Designing a helical minibinder against a TetR/AcrR regulator

A phenylalanine sits at the heart of this site, on a helical surface where small hydrophobic side chains are bordered by charged ones. The target is a TetR/AcrR family transcriptional regulator from Microbacteriaceae, and the binder has 63 residues.

Target sequence: MARRLTPEARRAEIVETAHQVIAEKGYRSLSLRAVATRCGMSAPGLMYYFPDMQSLLEAVLEHRDEVDIAAIVPEDLGEQSFADLIDAAAAYYVERVDDQRSFDALEAEALDPNHPAHSWFAARNARNIELLRPVIEREFADPDTAMRMLRYLFDGLRLNWLRNPDTRALFEDVHAVRSFLLNGLERKVPAAG

Starting binder: MSKKKKVDNAIFKLILKILKALDDGNTEKAEELLEEIEEIAENSDDPEDYKPIIEFVKKLIKS

Computed backbone of the complex, before any changes:
């Protein structure tokens, strides 16, 4: 039975429901029919909002990023150090191993150019770079290299952790990555010293 | 999430706070946080499992 919602509120309900399906059963379980059933609407009714799996999947992935960014990144980045952001992300994701494992598996599948999330993941990389750029440019003499090293080191650290999740070993790896980025890359010379 | 996993995650978050305290030069805060970690580990089901990470953190505070 459909409730009386604005189109925007109905769309948000569909995305939240799809997020719940993914949390319970993983990305491979997501289908237009499964989500429509859980929302109490017909498949054609859902297809008015999301005509195909690509559009639904992209909306769900965008919602996930919005939730995660809001939890990790403060609205005022002017006071946050780069180390603060690493620590906030680590603290946030350590409790979300299963979600992160499913997300990384999906990203690996999406390397195939024909995968419905392929272009979304490509665009996401650019958005994440732009989100972090102000902090990186403030602290590092060569921000492009620092951003590249951050991306490579964090991807490797995360995949290693997800293969055999060991929270104690994760700390040692976070410490090593922090130390490399903070002490091993050339820092920007402050104007006042 | 299992009870052990919750303890592991709580200790991990405290260790991140130790890293911040050391970045700030606040060794006293780092030592207070270590005591909290030791209390949590002692009250856990398997206190011996945390000895290696506690020793690693002690070395960081001394360095």

That phenylalanine is the target's F171. In the starting model, the binder's first and third helices met over it, and the first also ran across the target's A90, A91 and V94. All structures and effects on binding described here were computed, and none was measured. Each design was built from, and compared with, the best so far, called the reference. Substitutions always refer to the binder.

Design 1. N9P and L16I, both in the first helix, together scored below the reference. N9 had hydrogen-bonded to the backbone of target V94, while L16 had rested on D87, A90 and A91. The variant could not be placed reliably. Proline disrupts helices and isoleucine branches close to the backbone, so either might have spoiled the fit.

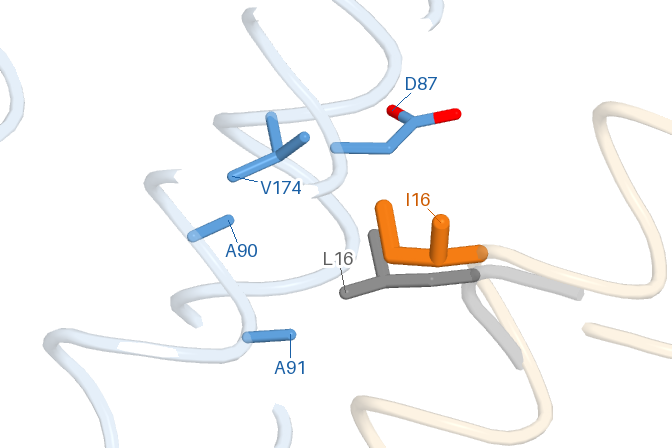
L16I laid onto the earlier pose near D87, A90 and A91, with the old side chain gray, the new one orange and target residues blue. Throughout, dashed lines are the polar contacts of just the one model drawn; the discussion ignores those that don't recur across predictions.

Design 2. The first-helix pair D8E and N9V was predicted to be neutral and was not kept. D8 had touched target T167, and N9 had met V94 and E95. Valine cannot make a side-chain hydrogen bond, but the pose was too uncertain to show what took its place.

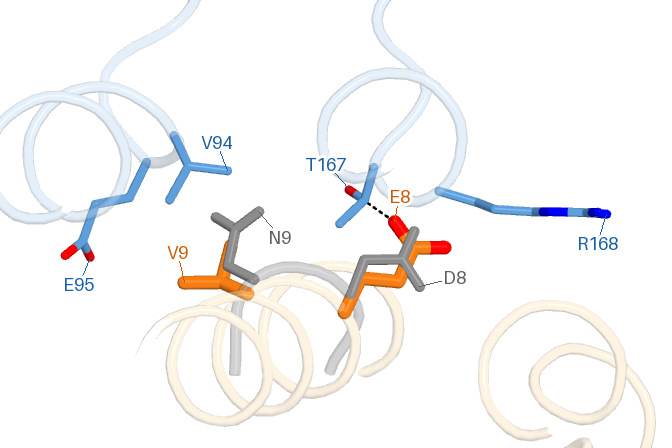
N9V and D8E beside target V94, E95 and T167.

Design 3. F56L, in the third helix, was predicted to be harmless but offered no gain, so F56 stayed. Leucine lay against target F171 and E172 just as phenylalanine had, suggesting that this contact did not require a ring.

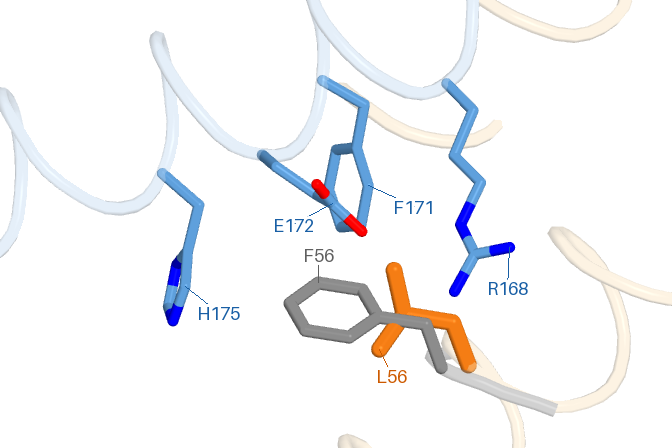
F56L with target F171 and E172.

Design 4. With K13Y in the first helix, computed binding went down. Lysine had lain along target A91 and formed a salt bridge with E95. No dependable pose emerged for tyrosine, but losing the positive charge is a plausible cause.

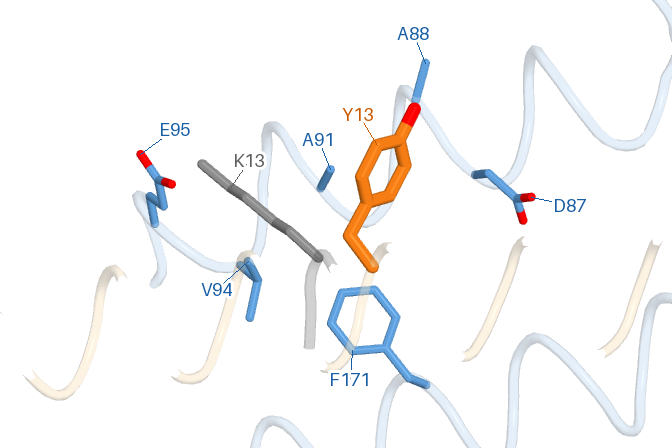
K13Y near target A91 and E95.

Design 5. N9V combined with Y50W scored above the reference and replaced it. V9 kept contact with target V94 and E95 without the hydrogen bond. In the third helix, W50 reached R168, whereas tyrosine had lacked a steady partner. Binder K13 stopped packing against E95, and F56 against E172. An indole can lie favorably against arginine, but neither substitution was tested alone.

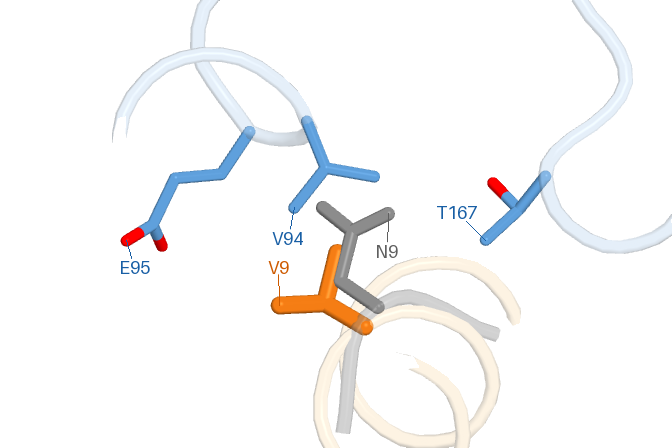
N9V alongside target V94 and E95.

Design 6. K20F with F56I was predicted to be strongly deleterious. In the first helix, K20 had paired with target D84, and in the third, F56 had covered F171 and H175. The new pose was unreliable. Since leucine had been tolerated at 56, the lost salt bridge is a natural suspect, although isoleucine's different shape could also have mattered.

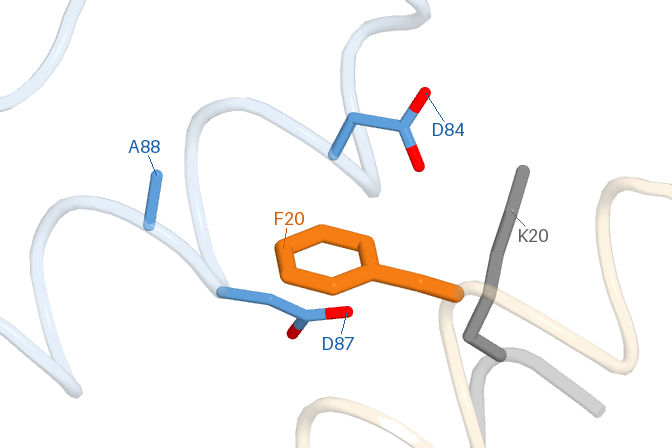
K20F near target D84 and D87.

Design 7. I15G, in the first helix, scored far above the reference and was carried forward. Isoleucine had pressed on target F171, which glycine hardly grazed. However, binder L16 and V57 now contacted that ring, and F56 regained E172. Glycine usually costs helix stability, but here removing the side chain may have let its neighbors close around F171.

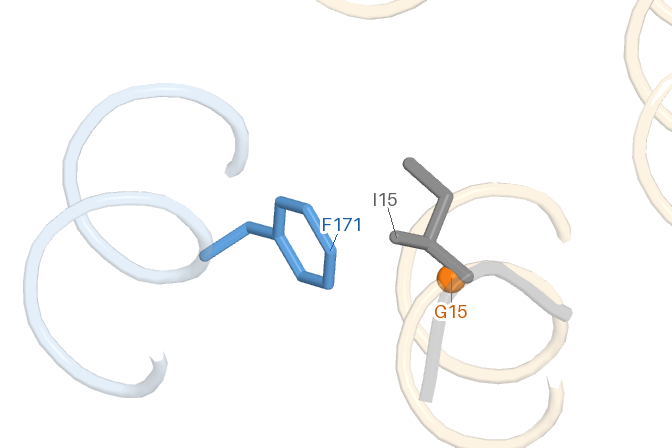
I15G facing target F171.

Design 8. When L16G was paired with I53Y, computed binding went down sharply. The binder shifted, and G16 made a backbone hydrogen bond to target R178 in place of leucine's contacts with D87, A90, A91 and F171. In the third helix, position 53 traded R168 and F171 for E172 and a hydrogen bond to H175. Binder F12 left V94 and L170, and K4 approached the like-charged R168. The new polar contacts apparently could not replace the hydrophobic fit.

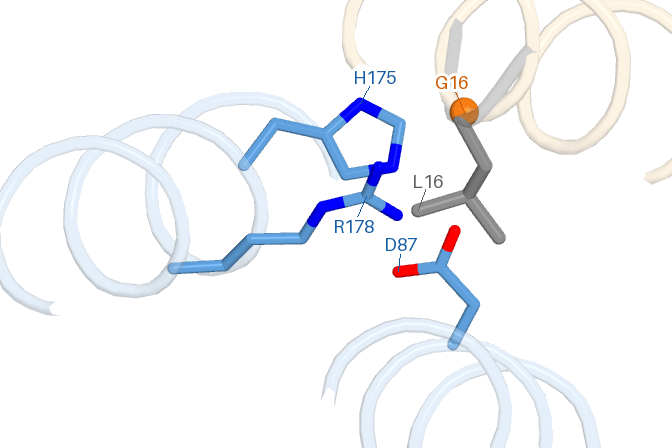
L16G with target D87, H175 and R178, showing the old binder laid onto the new pose.

Design 9. F12A, in the first helix, was predicted to be very harmful. The phenylalanine had nestled among target A90, V94, L170 and F171, whereas alanine only brushed T167. This lone substitution points to the ring as a hydrophobic anchor.

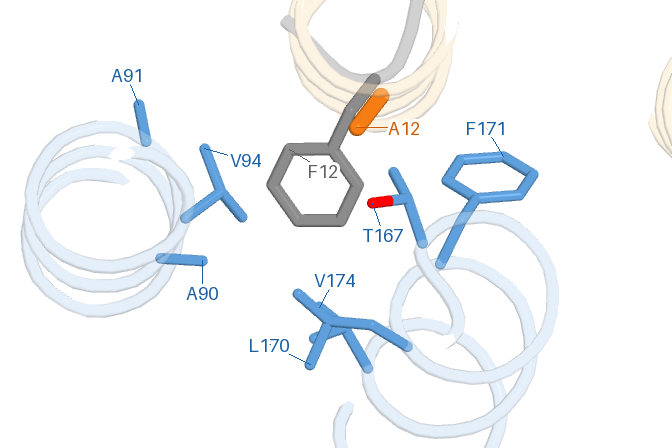
F12A among target A90, V94, T167, L170 and F171.

Design 10. D8E, F12L and D23T, all in the first helix, scored far below the reference. The original residues had supplied a contact with target T167, the aromatic anchor and a salt bridge to R178, respectively. The variant had no trustworthy pose. D8E had appeared in a neutral pair, making the smaller anchor or the missing charge likelier causes.

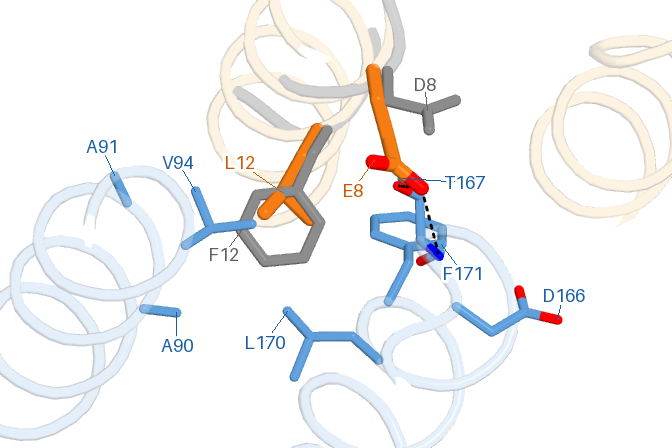
F12L and D8E near target V94, T167, L170 and F171.

Design 11. The third-helix substitutions F56Y and L60I were predicted to be beneficial, and this design became the reference. Y56 preserved the contacts with target F171, E172 and H175 and added a hydrogen bond to H175. I60 touched F171 and H175, as leucine had. The hydroxyl is an appealing explanation, though its effect was not separated from that of L60I.

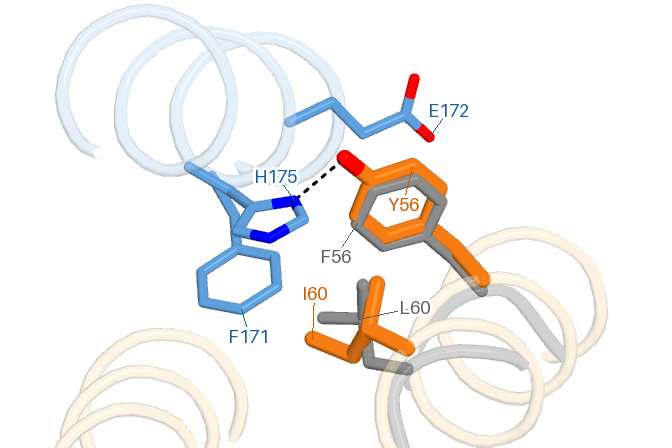
F56Y and L60I against target F171, E172 and H175.

Design 12. Combining V9W, L16N and Y56L sent computed binding steeply down, and left the pose in doubt. Tryptophan added bulk where valine had met target E95, asparagine put a polar group where leucine had covered A90, A91 and F171, and L56 could not hydrogen-bond to H175. Any of these could have contributed.

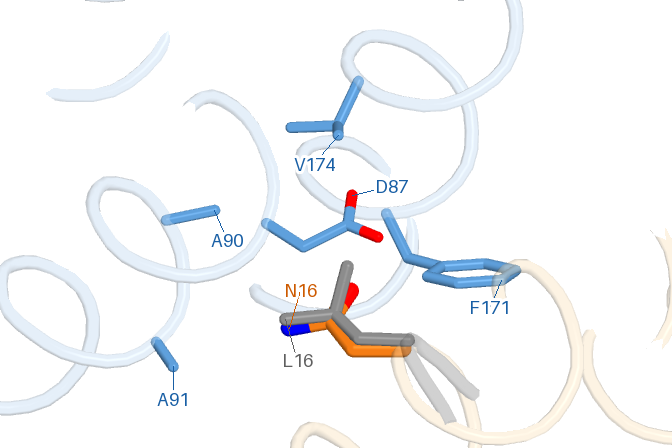
L16N laid onto the earlier pose, near target A90, A91 and F171.

Design 13. G15A and L16Y, neighbors in the first helix, scored well below the reference. A15 restored packing against target F171. Y16 kept D87, A90 and F171 but exchanged A91 for V174, while binder D8 gained a hydrogen bond to T167. Despite these additions, the larger side chains may have crowded the space around F171.

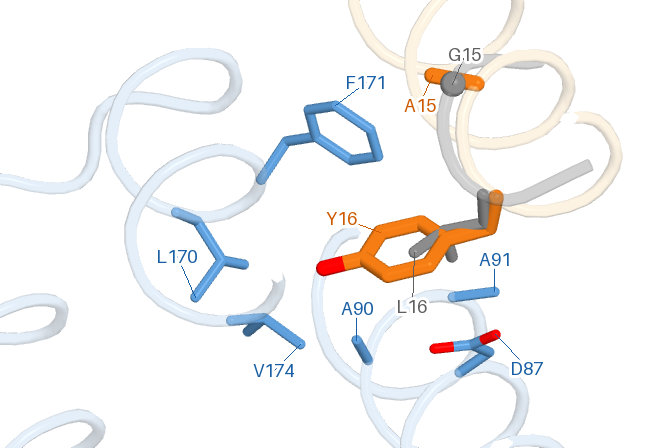
L16Y and G15A with target D87, A90, F171 and V174.

Design 14. L19F plus D23E, further along the first helix, was predicted to be harmful. F19 met the same target residues as leucine, F171, H175 and R178, and E23 retained the salt bridge to R178. Binder L16 and I60 lost touch with F171, however, hinting that the extra bulk nudged them away.

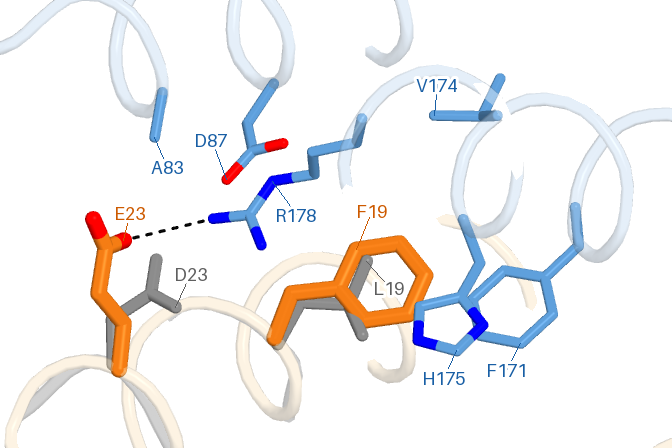
L19F and D23E near target F171, H175 and R178.

Design 15. The first-helix pair V9G and L16F was predicted to be highly deleterious. Unlike valine, G9 scarcely reached target E95. F16, like the earlier tyrosine, swapped A91 for V174, and binder I60 lost F171. New links from binder K5 to D98 and from D8 to T167 did not compensate. A ring may fit poorly at 16, though glycine could also have weakened the helix.

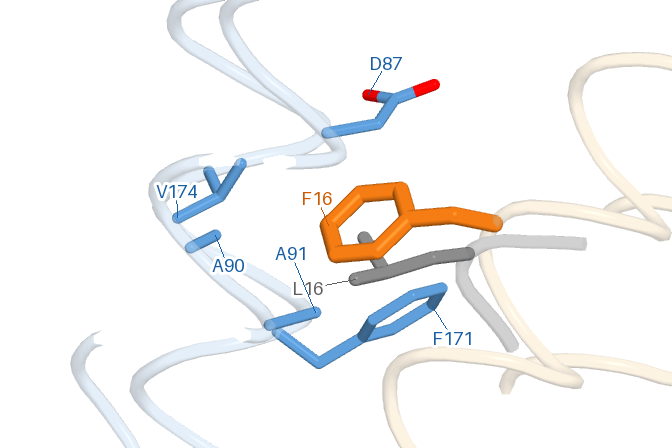
L16F among target D87, A90, F171 and V174.

Design 16. K5E in the first helix, with E48D and W50Y in the third, scored above the reference and was kept. None of these positions held a steady target contact before or after, including W50, which by then had lost R168. The contacts therefore leave this gain unexplained.

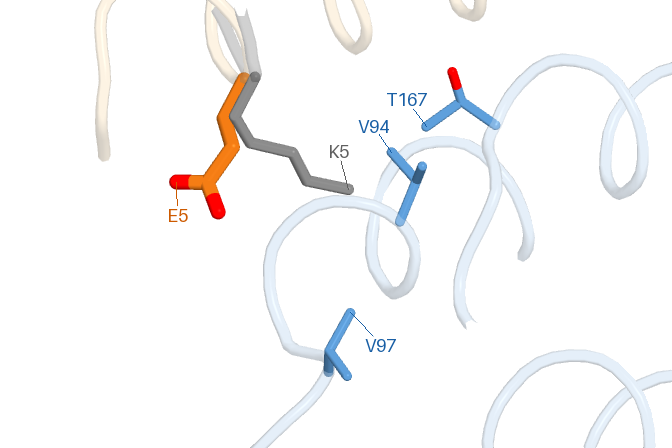
K5E shown with target V94, V97 and T167.

Design 16 was the best overall, scoring far above the start with a confidently predicted interface. It carried K5E, N9V, I15G, E48D, F56Y and L60I, with position 50 back to tyrosine.

Final binder: MSKKEKVDVAIFKLGLKILKALDDGNTEKAEELLEEIEEIAENSDDPDDYKPIIEYVKKIIKS

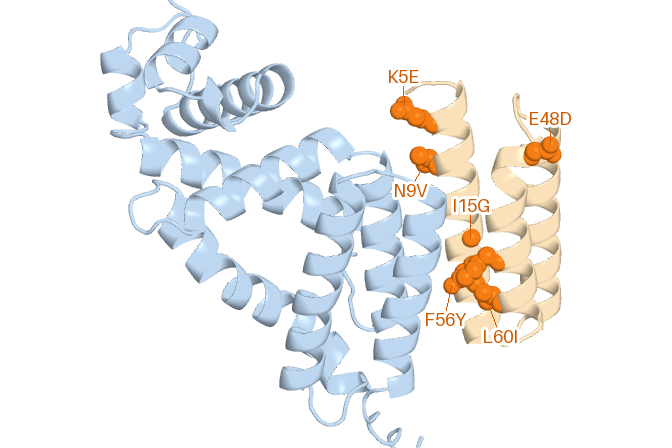
The final complex, with the target pale blue, the binder pale orange and side chains that differ from the start as orange spheres.

For this target, the predictions favor enclosing F171 while leaving it room. Binder F12 supplies a large hydrophobic anchor, L16 and L19 add medium-sized aliphatic side chains, and glycine at 15 leaves space. From the third helix, I53, V57 and I60 complete the enclosure, with tyrosine at 56 offering both packing and a hydrogen bond to H175.

At the rim, the models favor complementary charges: binder K13 opposite E95, K20 opposite D84, and D23 opposite R178. Of these, only K13 was changed alone. They argue against shrinking F12, restoring bulk at 15 or removing those charges. Proline at 9, a ring at 19 and every replacement for L16 also appeared only in lower-scoring designs, although always alongside other substitutions.